User: The target is the tRNA threonylcarbamoyladenosine biosynthesis protein TsaE, from a Gammaproteobacteria bacterium.

Target sequence: MKYVVAKEKETSELASKFSKSIYLPLIVGITGPLGAGKTSFVRHFIKKYRESEKVKSPTFGLLEEYNYAEINIIHVDLYRIKKYEKNYIDFYNYHTEKSLFLIEWIDNDQKLMQNSDIIINIEILDENGSREFNLMGNSSRGKRVIENMKNDSI

Starting minibinder: DPELERLVDEFQRIRNNGDDPKAMKKLRKEFKKVLKKKEKEAKKKGEKRPKYSLVVAIIATYLGNS

Computed backbone of the complex, before any changes:
Amino acid sequence: MKYVVAKEKETSELASKFSKSIYLPLIVGITGPLGAGKTSFVRHFIKKYRESEKVKSPTFGLLEEYNYAEINIIHVDLYRIKKYEKNYIDFYNYHTEKSLFLIEWIDNDQKLMQNSDIIINIEILDENGSREFNLMGNSSRGKRVIENMKNDSI
Amino acid sequence: DPELERLVDEFQRIRNNGDDPKAMKKLRKEFKKVLKKKEKEAKKKGEKRPKYSLVVAIIATYLGNS
Repeated sequence: MKYVVAKEKETSELASKFSKSIYLPLIVGITGPLGAGKTSFVRHFIKKYRESEKVKSPTFGLLEEYNYAEINIIHVDLYRIKKYEKNYIDFYNYHTEKSLFLIEWIDNDQKLMQNSDIIINIEILDENGSREFNLMGNSSRGKRVIENMKNDSI
Repeated sequence: DPELERLVDEFQRIRNNGDDPKAMKKLRKEFKKVLKKKEKEAKKKGEKRPKYSLVVAIIATYLGNS
């Protein structure tokens, strides 16, 4: 399912549409080249739950957690993962019914990518800042989210 | 860890074959049992909490076993 985005407002609208279509728990991978807009999409998504939230890239810390009444968002960035290094994460118990994983650079961990529900690929279309978002269901749960997005467009 | 790798592979298999709620519930219980066993084994050796790969940690959290 493809969306062409040229401005930050359109990224915000897409993030809103996605937020309305998900159910939890969910594992979402985000792919695309450096500067494609992966973190911008995540920021817009998180701001739907708290507009004042200061979203920072988890570049050095690997992950950031955003815990709200209706959703626990776990933002992961695999950009710095090296081929021969494995990061161990000591997760606290999360409420499984409300956890959403947003994983930038998920293609740096093939096993994790294979176990995702949704892959959001971002392509740079031109030098004027246009992007193509391709949202693909990778599991039965992910495919149902994509169907929800299609039906919501009514 | 081959025991945890088998559980990750089973998660993928269930997800690729219709996401059967009964199979997923059984996997959740088995995941919890294996993680508890590894915590027990680490404690016996005087080690702190076991470290898990990212994919194991995320799936365990997804299933509610963390």

Model: All structures and binding effects discussed here are computed, not measured.

User: The first round tries S66N in a binder loop, where S66 only grazes target F91. What happens?

Model: The replacement is predicted to be neutral. N66 finds no lasting partner, and the starting design stays.

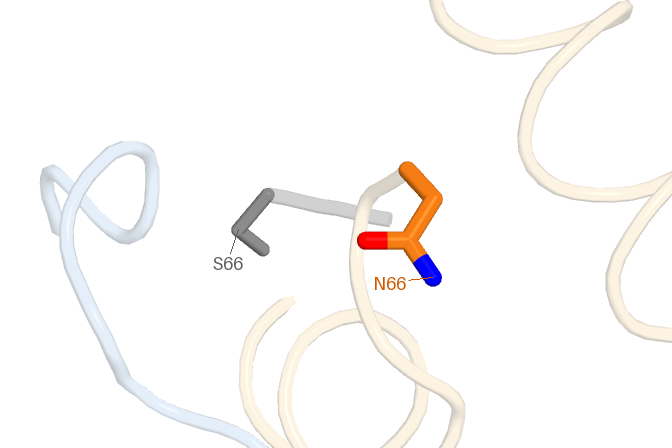
S66N, with the old side chain gray and the new one orange; target residues, blue in close-ups, are too distant to appear here. Dashes in these pictures mark polar contacts in a single prediction; some don't hold up in repeat predictions, and the text doesn't count them.

User: What about R15N with R49K? R15, in the first helix, forms a salt bridge with target D117 and hydrogen bonds to S139 and the N115 and S116 backbones. Binder R49 pairs with target D90.

Model: This is a predicted loss, so neither is kept. K49 retains its salt bridge, while N15 hydrogen-bonds to target D117 and the S140 backbone. Losing arginine's charge and reach at position 15 is the likelier cause.

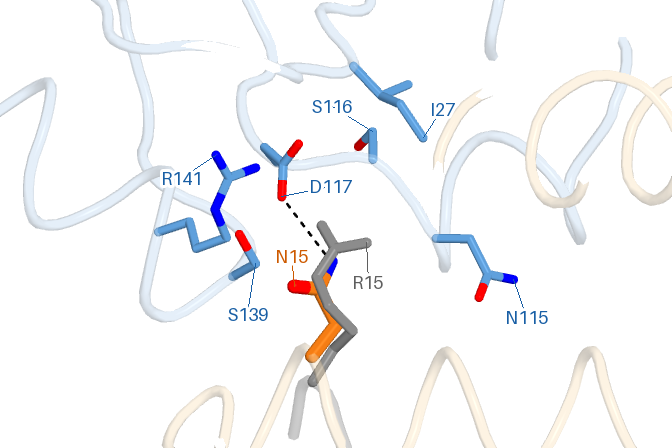
R15N beside target N115, S116, D117 and S139.

User: In the binder's third helix, T61 rests against target Y94 and F101. How does T61I fare?

Model: It is computed to be favorable and becomes the best design so far. I61 keeps both contacts and adds target F91 and T96. A larger, nonpolar side chain probably suits this aromatic patch better.

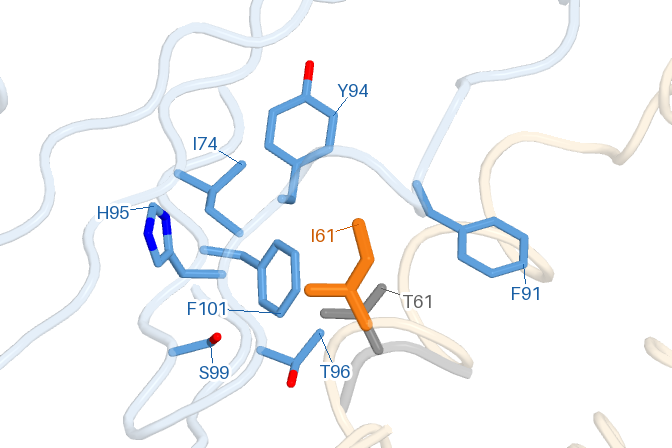
T61I among target F91, Y94, T96 and F101.

User: Next come R15D and I59L. R15 engages target N115, D117 and S140, while I59 just brushes target N115.

Model: The predicted loss is large, and both are discarded. No reliable pose emerges, so contacts cannot explain it. An aspartate might repel target D117, though I59L could also contribute.

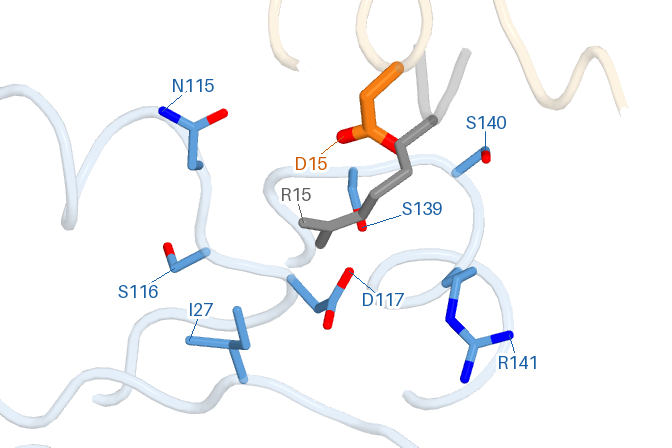
R15D with target N115, D117 and S140.

User: And F11E with L54I? F11 touches target I27 and N115, and L54 lies against target L78, I89 and L112.

Model: The pair is predicted to be neutral and is not adopted. E11 hydrogen-bonds to target N115, and I54 shifts to target L62. The new contacts may roughly repay the old ones.

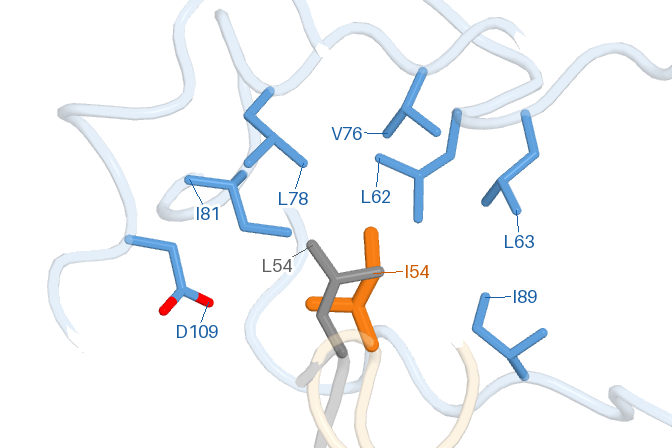
L54I near target L62, L78 and I89.

User: Binder I58 sits against target I27, F101 and L112. What does I58Y do?

Model: It is expected to reduce affinity sharply, so I58 stays. Y58 reaches target L26 and hydrogen-bonds to D117 but leaves L112, and binder F11 loses its contacts. The ring is probably too bulky to fit without disturbing its neighbors.

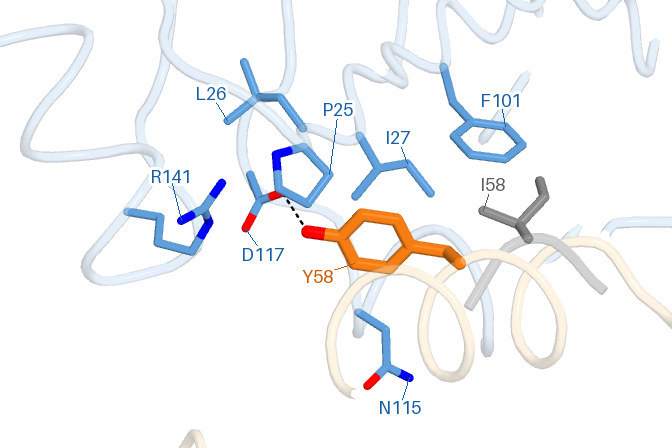
I58Y with target L26, I27, F101 and D117.

User: How about two loop replacements, R49K and G64P? R49 pairs with target D90 and touches Y92, while G64 skims target T96.

Model: They are computed to be unfavorable and are dropped. K49 keeps only target Y92, and P64 meets target E97. Proline may strain the backbone after the third helix, but its effect is not isolated.

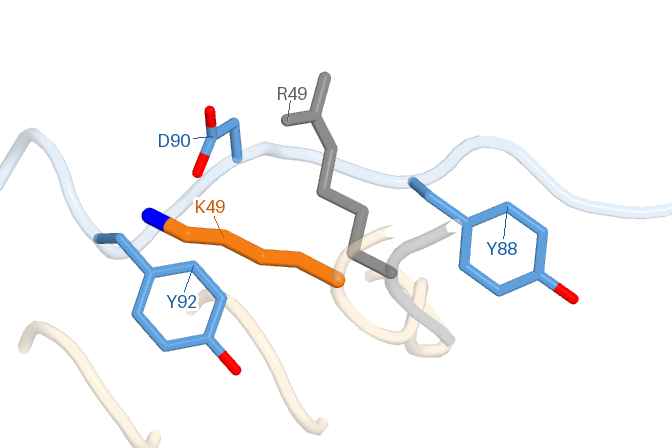
R49K beside target Y88, D90 and Y92.

User: Now A60L with G64D, where A60 contacts target F91 and G64 hardly reaches target T96?

Model: Predicted affinity is about unchanged, so neither carries forward. L60 still touches target F91, and D64 hydrogen-bonds to target T96. That bond may do little more than replace one with water.

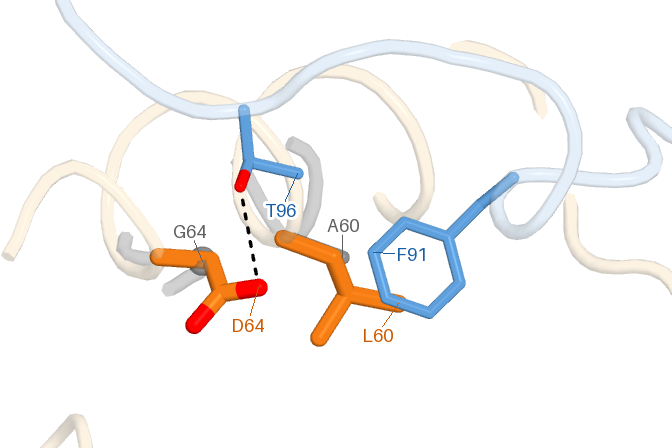
G64D and A60L with target F91 and T96.

User: In the third helix, V55 meets target K111 and L112, and A57 meets target I89. What of V55F plus A57V?

Model: This round is predicted to be neutral and is set aside. F55 adds target N115 and V57 adds target F91, but binder D9 and F11 lose contacts, possibly offsetting the extra packing.

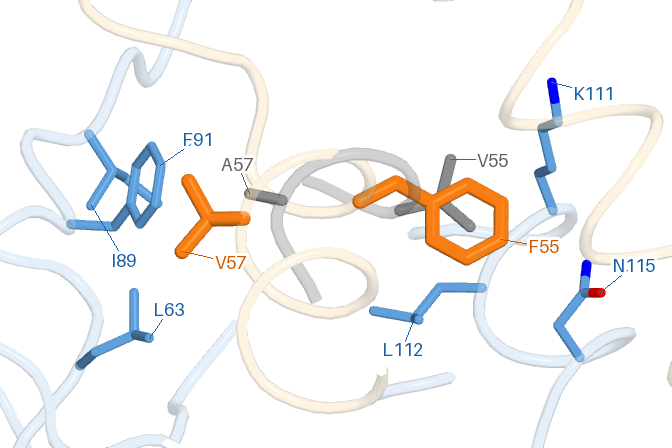
V55F and A57V among target I89, F91, K111, L112 and N115.

User: The next round combines V8F and L54Q. V8 leans on target K111, and L54 on target L78, I89 and L112.

Model: It is predicted to be strongly deleterious and is rejected. The pose is too uncertain to read contacts from. A polar glutamine among hydrophobic residues could be costly, as could the bulk of F8.

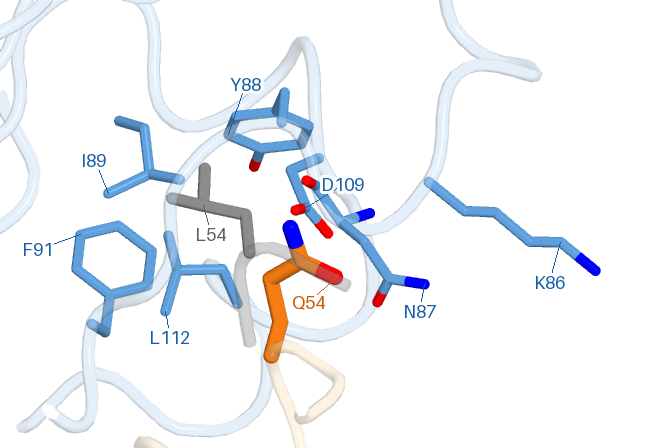
L54Q with target I89, F91 and L112.

User: What about A60N and Y62Q? A60 touches target F91. Y62 lies across target P25, L26, I27 and F101 and hydrogen-bonds to R141.

Model: They are expected to reduce affinity and are not kept. N60 still touches target F91. Q62 hydrogen-bonds to target S99 and the L26 backbone but loses F101 and R141. The new bonds may not make up for the aromatic ring, although A60N could share the cost.

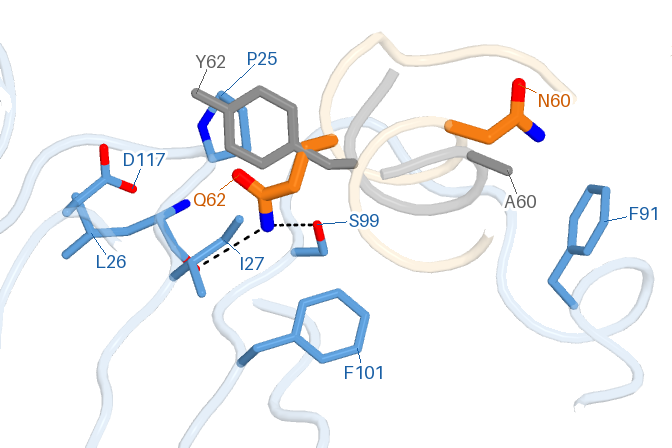
Y62Q and A60N near target P25, L26, I27, F91 and S99.

User: Binder L35, in the second helix, and A60 both contact target F91. How do L35Y and A60F compare?

Model: They are computed to make little difference, leaving the T61I design in place. Both rings touch target F91, and Y35 also packs against and hydrogen-bonds to target Y92. The contacts do not explain why no gain follows.

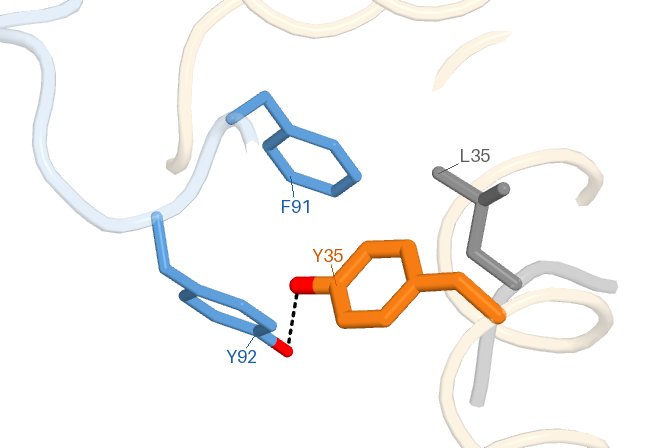
L35Y beside target F91 and Y92.

User: And I61Y? I61 currently contacts target F91, Y94, T96 and F101.

Model: That brings a large predicted loss, so I61 remains. Y61 gains target I74 but gives up Y94 and T96, while binder L35, E39 and A60 lose contacts with target F91 or Y92. Tyrosine seems to overfill the site.

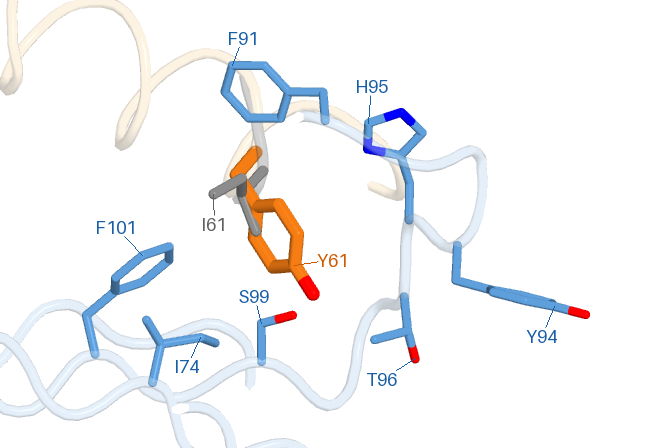
I61Y among target I74, F91, Y94, T96 and F101.

User: Suppose R49H is combined with S66N. R49 has its salt bridge to target D90 and touches Y92, and S66 has no stable partner.

Model: The pair is predicted to be beneficial and joins T61I in the best design so far. H49 trades the salt bridge for packing against target Y88, keeping Y92. N66 hydrogen-bonds to the target's Y94 backbone and touches T96. S66N alone is neutral in the starting design, which hints that histidine's ring suits the two tyrosines, but N66 now makes contacts too, so either may contribute.

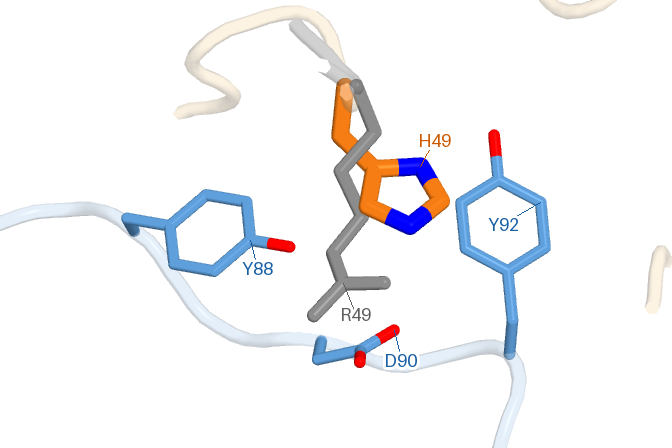
R49H with target Y88, D90 and Y92.

User: Next are S53N and I58L. Loop residue S53 makes no consistent contact, and I58 touches target I27, F101 and L112.

Model: They are computed to be strongly unfavorable and are discarded. N53 meets target Y88, L58 loses target I27, and binder R15 and G18 lose hydrogen bonds to target S140. Leucine's different branching may fit poorly, or N53 may shift the pose.

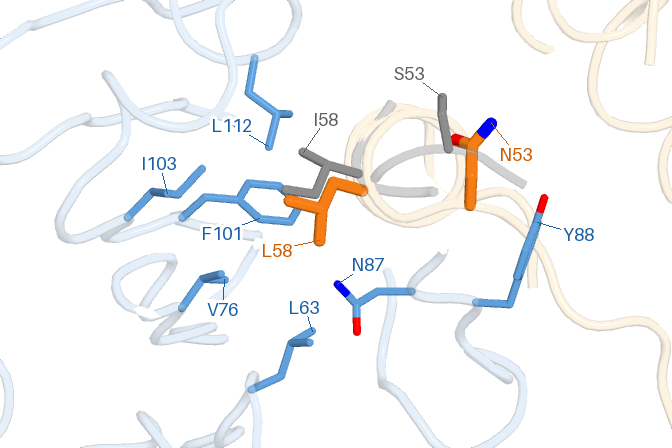
I58L and S53N near target Y88, F101 and L112.

User: In the first helix, D9 forms a salt bridge with target K111, and N16 lightly touches target N138, S139 and S140. What follows from D9S with N16Q?

Model: They are expected to enhance affinity, and both enter the best design so far. S9 has no regular partner, while Q16 hydrogen-bonds to the target's N138 backbone. Glutamine's extra reach plausibly helps, though the two effects are not separated.

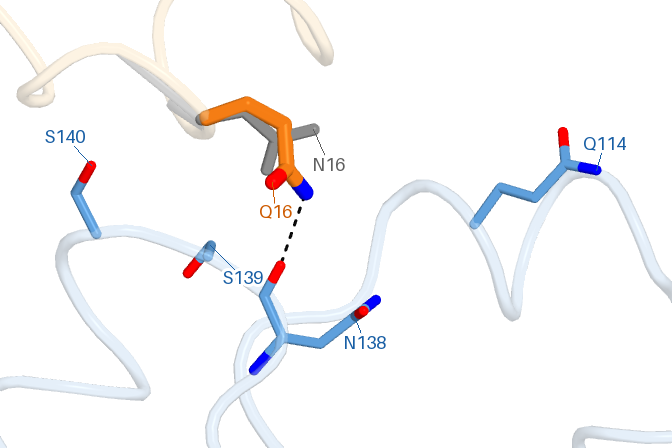
N16Q beside target N138, S139 and S140.

User: How about Y52L and I61V? Loop residue Y52 rests on target F91, and I61 on target I74, F91, Y94, T96 and F101.

Model: The result is a predicted loss, and neither is retained. L52 only grazes target N87 and Y88, and V61 no longer reaches target I74 or T96. The smaller side chains probably leave this region underpacked.

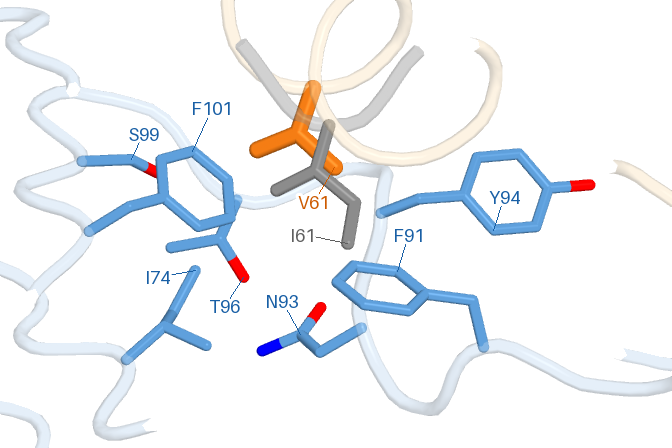
I61V among target I74, F91, Y94, T96 and F101.

User: And K51E with I58V? Loop residue K51 contacts target Y88, and I58 contacts target I27, F101 and L112.

Model: They are predicted to be neutral, so the best design so far stands. E51 loses target Y88, but V58 keeps the partners of I58. Valine branches near the backbone like isoleucine, which may preserve the fit.

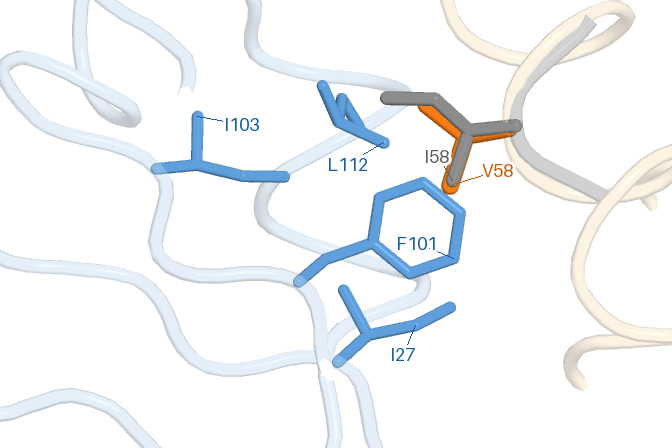
I58V with target I27, F101, I103 and L112.

User: Which design is best overall?

Model: The one carrying D9S, N16Q, R49H, T61I and S66N. It shows a large predicted gain over the start, with a confidently modelled interface.

Final sequence: DPELERLVSEFQRIRQNGDDPKAMKKLRKEFKKVLKKKEKEAKKKGEKHPKYSLVVAIIAIYLGNN

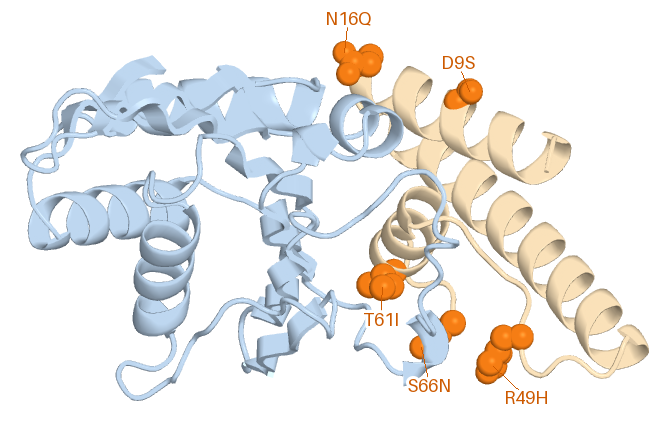
The final complex, with the target pale blue, the binder pale orange and the changed side chains as orange spheres.

User: What does this target want from a binder?

Model: The predictions favor a closely fitted hydrophobic face on the binder's third helix. Isoleucine at 61 suits target F91, Y94 and F101. Position 58 favors isoleucine or valine against target I27, F101 and L112. From paired replacements, position 54 appears to want leucine or isoleucine, and 62 its tyrosine.

On the first helix, they favor long polar side chains, with R15 pairing with target D117 and Q16 reaching the target's N138 backbone. In the binder's loops, H49 and N66 are favored together, while the salt bridges to target D90 and K111 appear dispensable.

The predictions argue most clearly against tyrosine at binder position 58 or 61. Less certainly, because each comes with another replacement, they disfavor asparagine or aspartate at 15, glutamine at 54 or 62, leucine at 58, valine at 61 and proline at 64. Extra bulk at 35, 55, 57 or 60 brings no predicted gain in the combinations tried.